Editing a nanobody against antibiotic biosynthesis monooxygenase from Luteitalea pratensis

The target is the antibiotic biosynthesis monooxygenase of Luteitalea pratensis, shown here in a stretch that may be a single domain: MSEASVEVRVEWSVLPPQVDAVGGVLHALLSATRGEPGCRTCTLATDMGTLVTLRLREVWDSEDALRQHLRSPRFEALASLLESAITQPRVEFVLPTGTRGFEYARGVRDAIEGTR

The starting design is a nanobody, numbered sequentially along the chain shown: QVQLVESGGGSVQAGGSLRLSCAASGKTSSIKLMGWFRQAPGKEREGVAALDTKEDIIYYADSVKGRFTVSLDNAKNTVYLQMNSLKPEDTALYYCAAALRRTFRALEPSKYDYWGQGTQVTVSA

Backbone model:
């Protein structure tokens, strides 16, 4: 039995002068993430105004695929990129059991689950 | 080496909808961004919406967020702008543009290499 798909939703804002640096990292990151096992979609919407608001949406085939991604250098890079946010980033993991915040990712990365 | 042809402009009452199309021809495999720009009389050209042809990255001006949707049909090398809930302030000459280099500054006209002739959109109060 296959598991239901799960989603990641990330939203943050940066100042316009930061856009080139953030964009360069994001272009590479999105491409690499789309290549991961179980990544169904990885899309970005960008609202250009006084601030630049970035909305990332990922769809994964299963929670297991998402958890593998959360342990990856690609998720680590995303987490580092969120340090450029001028407001607290919004991070949501839409799971069958409900929506979880960033603590879900921290728990997955701190656990030794799946290291075998 | 890239040619862009817009269509779909016209006149509409406030609250109405229009769909613009832009067909690209020539060396279309080199295109990294496609975007829509507009220019009202006496104003500077401004970016409206754009997308990255390979990365599914979509850009919107705050003024059109939630009302306009940009999309791409790669098979036809055609970009669309669906404009809903139109306002008189949306009245402008709308241009399609293509860029050969990626940038997150996708709504800045200076980043674009090729331009269409423009199609007029007029929204009556």
């Amino acid at each position: 039995m296959s598991e239901a798909s799960v989603e990641v939703r990330v939203e943050w804002s940066v100042l316009p002068p930061q856009v080139d640096a953030v964009g360069g990292v994001l272009h590479a990151l999105l491409s690499a993430t789309r290549g991961e096992p179980g990544c169904r979609t990885c899309t970005l919407a960008t609202d250009m105004g006084t601030l630049v608001t970035l909305r990332l949406r990922e769809v994964w085939d299963s929670e297991d695929a998402l958890r593998q991604h959360l342990r990856s250098p690609r998720f680590e890079a995303l987490a580092s990129l969120l340090e450029s946010a001028i407001t607290q980033p919004r991070v949501e993991f839409v799971l069958p059991t409900g929506t979880r915040g960033f603590e879900y990712a921290r728990g997955v990365r701190d656990a030794i689950e799946g290291t075998r | 080496q890239v040619q862009l042809v817009e269509s779909g402009g016209g006149s509409v009452q406030a609250g109405g909808s229009l769909r613009l199309s832009c067909a690209a021809s020539g060396k279309t495999s080199s295109i990294k961004l496609m975007g829509w720009f507009r220019q009202a009389p006496g104003k500077e050209r401004e970016g409206v919406a754009a997308l990255d042809t390979k990365e599914d990255i979509i850009y919107y001006a705050d003024s059109v967020k939630g009302r306009f949707t940009v999309s791409l049909d790669n098979a036809k090398n055609t970009v669309y702008l669906q404009m809903n809930s139109l306002k008189p302030e949306d009245t402008a000459l709308y241009y399609c543009a293509a860029a050969l280099r990626r940038t997150f500054r996708a709504l800045e006209p200076s980043k674009y290499d090729y331009w269409g002739q423009g199609t007029q959109v007029t929204v009556s109060a």

All the structures and binding outcomes below are computed, not measured.

Does the design with Tyr59 to Ile, Arg102 to Val and Leu107 to Phe gain or lose affinity relative to the starting design, our first working design? It is predicted to lose a great deal, so the starting design stays. Tyr59, in the CDR2 loop, rests on the target's Thr46; in CDR3, Arg102 lies against His27 and Leu107 against Met48. With all three changed, the model can't place the binder confidently, so there are no new contacts to read. The loss belongs to the trio, not to any one edit.

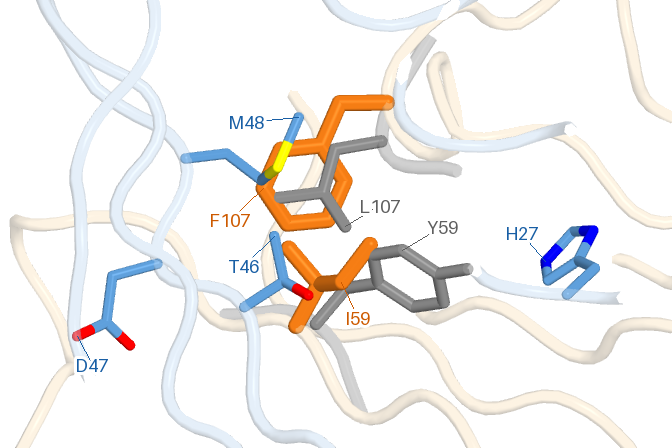
Tyr59 to Ile and Leu107 to Phe, with the old side chains in gray, the new ones in orange and the target's His27, Thr46, Asp47 and Met48 in blue, laid onto the earlier design's pose. These views use one predicted model apiece and draw its polar contacts as dashes; a bond that most other predictions lack is treated as absent in the text.

Can the design with Asp52 to Tyr out-bind the working design? No, it is predicted to fall far short, and the working design is unchanged. Asp52, in CDR2, has only a glancing contact with the target's His27. Little is given up there, so the trouble probably comes from what is added: Tyr is much bulkier than Asp and may not fit. The model finds no placement it trusts.

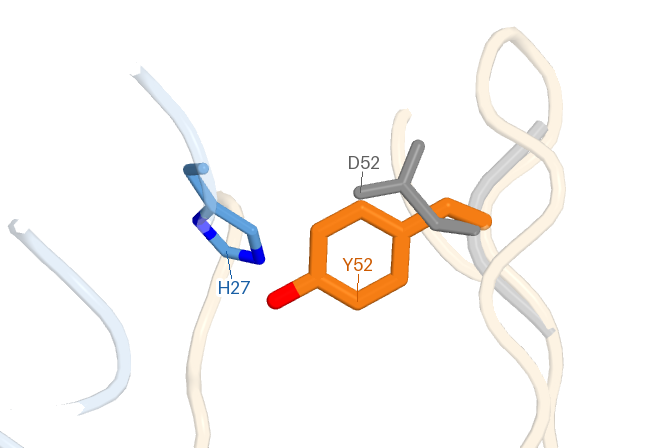
Asp52 to Tyr beside the target's His27, laid onto the earlier design's pose.

Would Asp56 to Ser be a gain or a loss for binding to the target? Neither, by prediction: the two designs come out about even, and the working design keeps its Asp. Asp56, in CDR2, touches the target's Thr43 and shares a backbone-to-backbone hydrogen bond with Leu44. Ser56 loses the first contact and keeps the second. Since the backbone bond doesn't need the Asp side chain, that may be why so little changes.

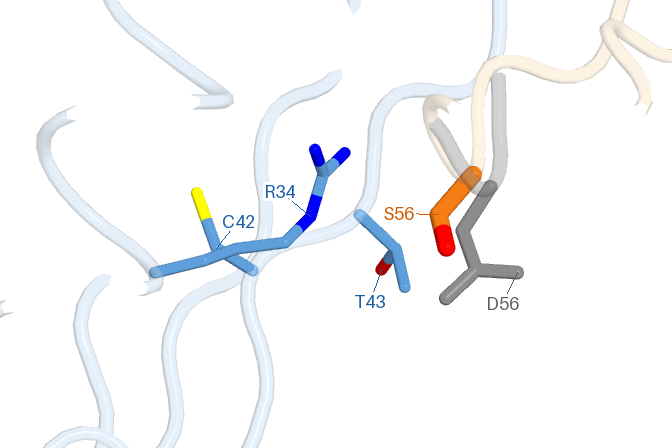
Asp56 to Ser near the target's Arg34, Cys42 and Thr43.

Suppose the design with Lys54 to Arg, Ile58 to Leu and Phe104 to Ile were built: would it beat the working design? Probably not; it is predicted to be far weaker, and it is set aside. Lys54 has no steady contact with the target. Ile58 pairs through its backbone with Leu44 and Thr46, while Phe104, in CDR3, fills a greasy patch made by Val19, Gly23, Leu26, Leu44 and Leu54. Ile is smaller than Phe and has no ring, so it may fill that patch poorly, but the three edits can't be separated.

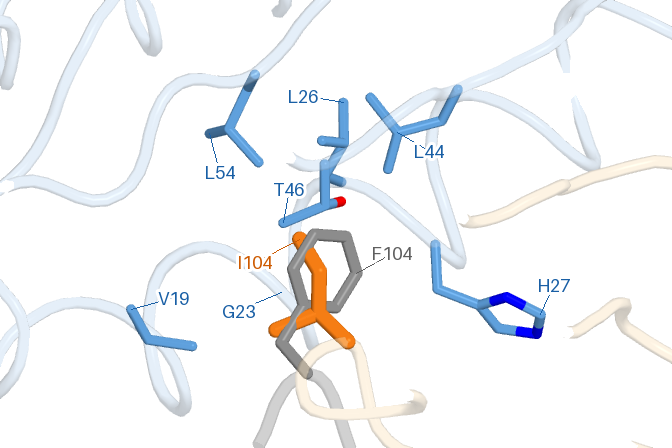
Phe104 to Ile among the target's Val19, Gly23, Leu26, His27, Leu44, Thr46 and Leu54.

Is Tyr59 to Val, on its own, harmful or helpful to the complex? Harmful, and by a large predicted margin, so Tyr59 stays. In the working design this CDR2 side chain covers the target's Thr46. Val is much smaller and has no aromatic ring, which probably leaves that spot under-filled. The variant's pose is too uncertain to show what replaces the contact.

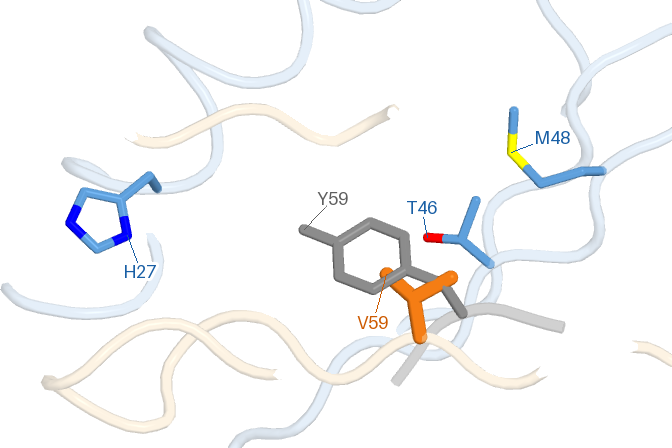
Tyr59 to Val near the target's His27, Thr46 and Met48.

How about Glu55 to Tyr, Ile57 to Val and Arg102 to Asn together: worth it? Probably not; binding is predicted to fall steeply, and the working design carries on as it was. Glu55 forms a salt bridge with the target's Arg34, and its backbone also hydrogen-bonds to that residue. Ile57 nestles against His27, Leu30 and Leu44, and Arg102 meets His27. Tyr can't supply the negative charge that Arg34 attracts, which may contribute, though the loss can't be divided among the three.

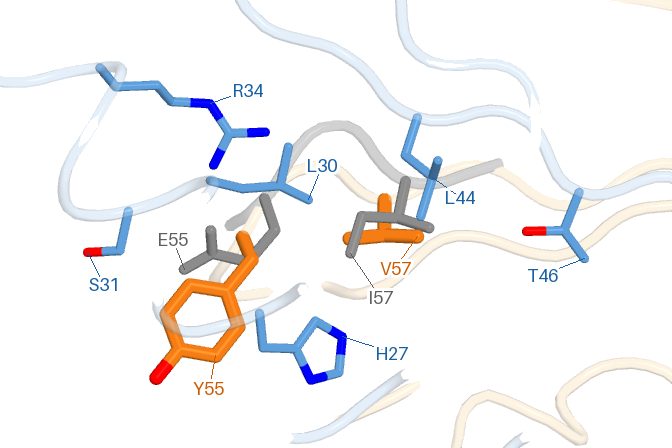
Glu55 to Tyr and Ile57 to Val near the target's His27, Leu30, Ser31, Arg34, Leu44 and Thr46.

Does Arg102 to Lys, tried alone, gain or lose affinity relative to the working design? Neither, the prediction says; it's about a tie, and Arg102 is kept. Lys102 only grazes the target's His27, where Arg102 made fuller contact, and the salt bridge between Glu55 and the target's Arg34 also disappears from the model. Lys does preserve the positive charge, which may be enough at this position.

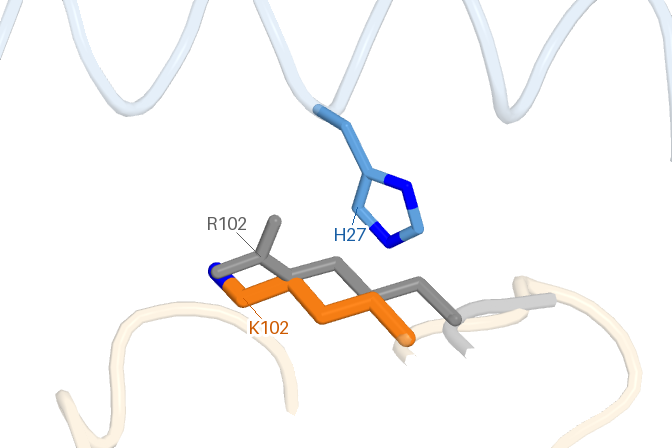
Arg102 to Lys beside the target's His27.

Can Glu55 to Asp out-bind the working design? No, it is predicted to be plainly weaker, though not by the widest margin, and Glu55 remains. Glu55 holds the target's Arg34 by a salt bridge and a hydrogen bond from its own backbone. Asp carries the same charge on a shorter side chain, so reach is the likely problem. The new pose isn't firm enough to confirm that.

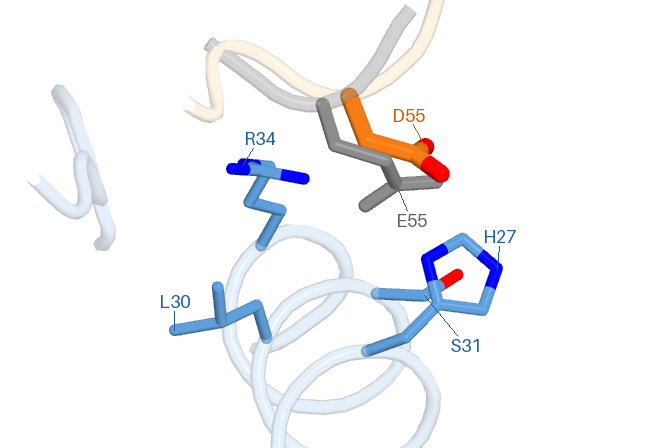
Glu55 to Asp near the target's His27, Leu30, Ser31 and Arg34.

Would Asp56 to Trp, Leu107 to Ile and Ser110 to Glu, made together, be a gain or a loss? A gain, by prediction, and a clear one: all three edits are carried forward into the new working design. Trp56 now lies against the target's Arg34 and keeps the backbone bond with Leu44. Ile107 still covers Met48, as Leu107 did, and residue 110, in CDR3, has no steady contact either way. The large aromatic Trp makes the most visible new contact, but the gain belongs to the set.

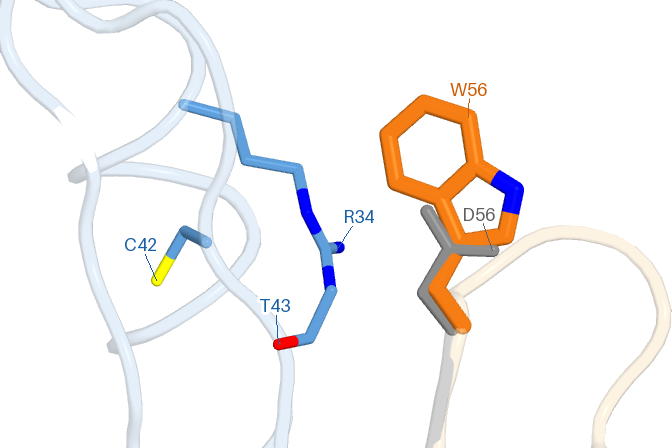
Asp56 to Trp near the target's Arg34, Cys42 and Thr43.

If Tyr59 to Arg were built into this new working design, would it do better? Probably not; it is predicted to do far worse, and Tyr59 stays again. Tyr59 still sits on the target's Thr46. Arg is long enough to reach widely, but it swaps an aromatic ring for a charge. As Val also fails here on its own, the ring itself may be what this spot needs.

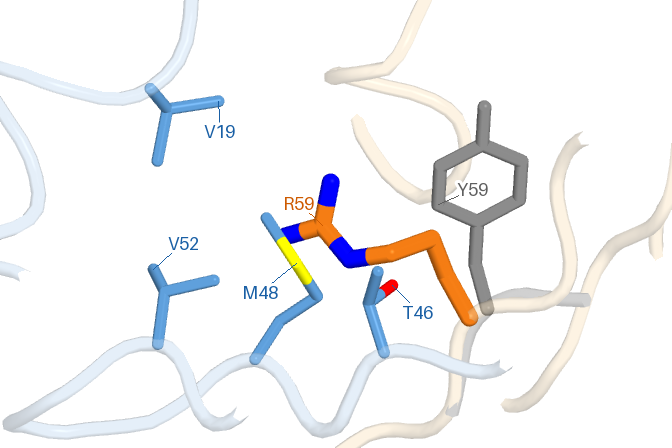
Tyr59 to Arg near the target's Val19, Thr46, Met48 and Val52, laid onto the earlier design's pose.

Is the combination of Glu55 to Gln, Ile107 to Leu and Glu110 to Ser harmful or helpful? Harmful, with a large predicted loss, so none of it is kept. In the current working design Glu55 rests against the target's His27 rather than bridging to Arg34. Gln is nearly the same size but uncharged, so the missing charge may matter. The other two edits restore residues from the starting design, and the trial can't say how much each contributes.

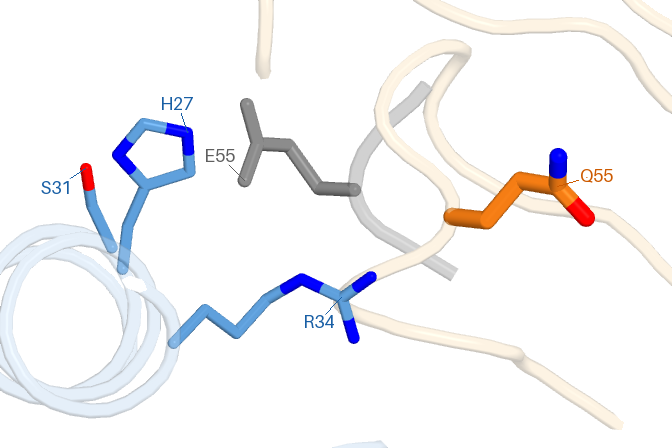
Glu55 to Gln near the target's His27, Ser31 and Arg34.

And Glu55 to Leu, Trp56 to Glu and Ile107 to Leu: worth trying? Probably not; predicted binding drops sharply, and the working design holds. Before the edits, Glu55 touches the target's His27, Trp56 lies on Arg34 and Ile107 covers Met48. This design removes the acid at 55 and the aromatic surface at 56, and either could hurt. With no dependable pose, the contacts don't settle which does.

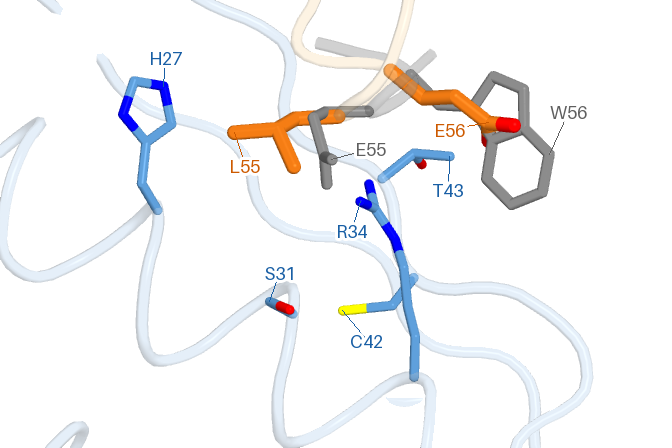
Trp56 to Glu and Glu55 to Leu near the target's His27, Ser31, Arg34, Cys42 and Thr43.

Does the design with Glu55 to His, Ile57 to Met and Phe104 to Asn gain or lose affinity? It is predicted to lose heavily, and the working design is untouched. Phe104 is buried against the target's Gly23, Leu26 and Leu44, and Ile57 against His27, Leu30 and Leu44. Asn is small and polar, a poor match for greasy surroundings, so that edit is a reasonable suspect, though not an isolated one.

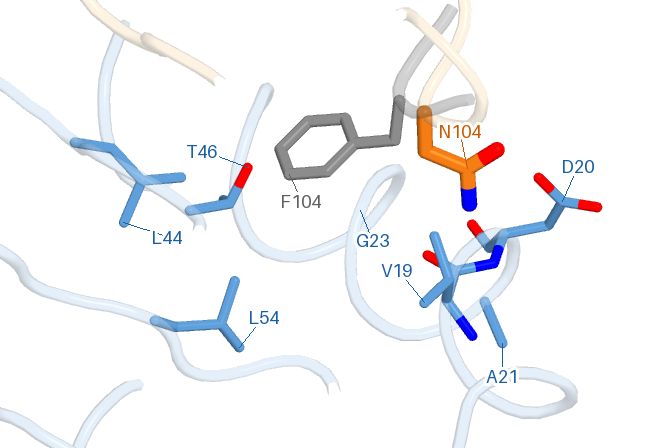
Phe104 to Asn near the target's Val19, Asp20, Ala21, Gly23, Leu44, Thr46 and Leu54, laid onto the earlier design's pose.

Can Ile58 to Thr, alone, out-bind the working design? Yes, it is predicted to bind better, and Thr58 is carried forward. Ile58, in CDR2, bonds through its backbone to the target's Leu44 and Thr46, and its side chain touches Ala45. Thr58 keeps every backbone bond but gives up the Ala45 contact. The listed contacts therefore don't explain the gain; they show only that the edit leaves the backbone pairing intact.

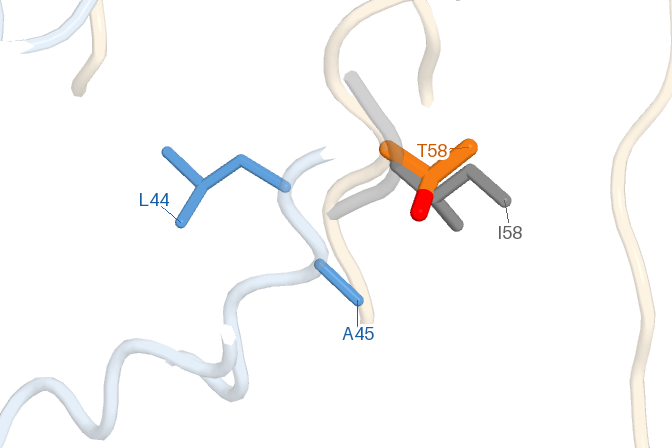
Ile58 to Thr beside the target's Leu44 and Ala45.

Would Glu55 to Asp, Arg105 to Tyr and Ile107 to Leu be a gain or a loss? A loss, and a large one by prediction, so the design with Thr58 stands. Arg105, in CDR3, forms a salt bridge with the target's Asp20, hydrogen-bonds to the backbone of Pro16 and leans on Val19. Tyr has no positive charge to offer Asp20, a likely weakness, but it comes with two other edits.

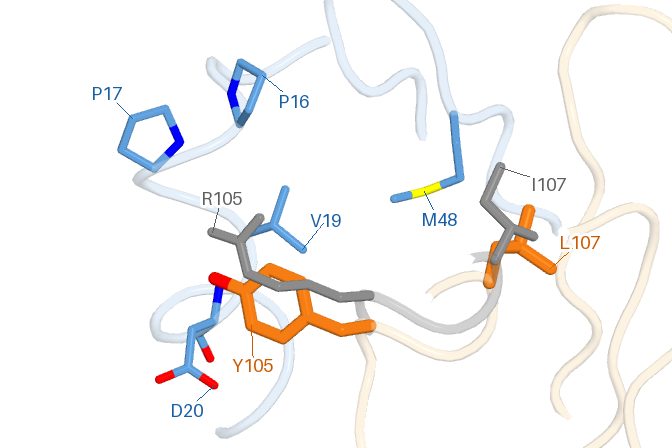
Arg105 to Tyr and Ile107 to Leu near the target's Pro16, Pro17, Val19, Asp20 and Met48.

Suppose Ile57 to Thr, Arg102 to Gln and Ile107 to Leu were built together: would they beat the working design? Most likely not; the prediction is a much weaker binder, and nothing is carried over. Ile57 sits against the target's Leu30 and Leu44, Arg102 against His27 and Ile107 against Met48. Thr is more polar than Ile and suits a greasy contact less well, which may be part of the cause.

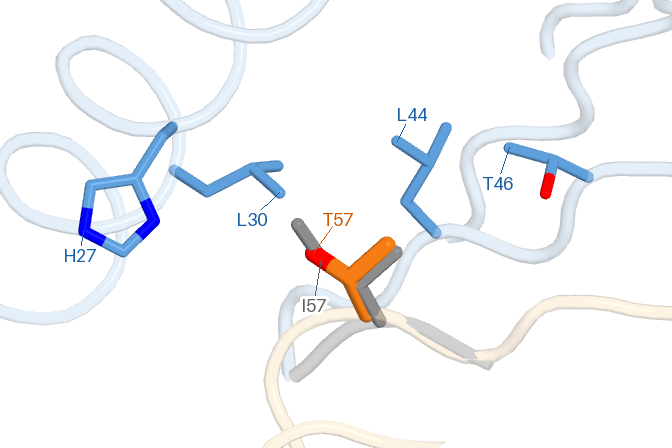
Ile57 to Thr near the target's His27, Leu30, Leu44 and Thr46.

The best design overall is therefore the starting nanobody with Asp56 to Trp, Ile58 to Thr, Leu107 to Ile and Ser110 to Glu. It is predicted to bind far better than the start, with moderate confidence in its modelled interface: QVQLVESGGGSVQAGGSLRLSCAASGKTSSIKLMGWFRQAPGKEREGVAALDTKEWITYYADSVKGRFTVSLDNAKNTVYLQMNSLKPEDTALYYCAAALRRTFRAIEPEKYDYWGQGTQVTVSA

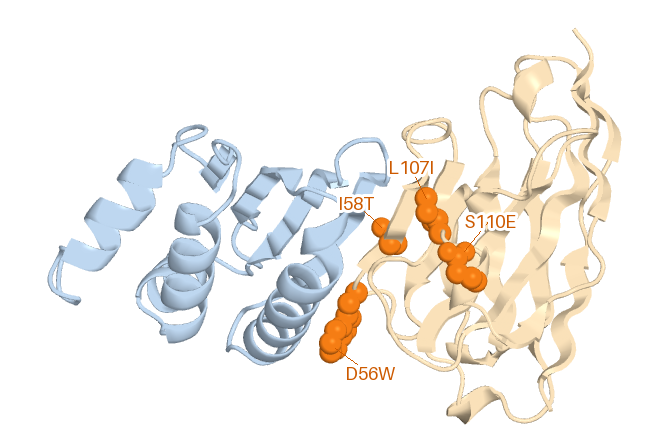
The whole final complex, with the target in pale blue, the binder in pale orange and the side chains that differ from the start as orange spheres.

What does this target want from a binder? The predictions favor a CDR2 that pairs backbone to backbone with the target's strand at Leu44 and Thr46, through residues 56 and 58, with Tyr60 extending the pairing to Met48. Tyr59 is the clearest side-chain requirement: Val and Arg each fail there alone, so keep the aromatic ring. At 56, Ser is tolerated in place of Asp, and Trp, which reaches Arg34, appears in the better designs, though its own share is unproven. At 58, Thr is favored over Ile.

Keep Glu55, since even Asp is predicted to weaken binding, although its contacts shift between designs. Avoid Tyr at 52. Greasy side chains suit 57 and 104, with Phe at 104, but every replacement there came with other edits. Arg105 matches the acidic Asp20, with the same caveat. At 102, Lys does about as well as Arg, while Val, Asn and Gln were tried only in failing groups. At 107, both Leu and Ile can cover Met48, so the repeated failures of designs with Leu107 may well lie with their other edits.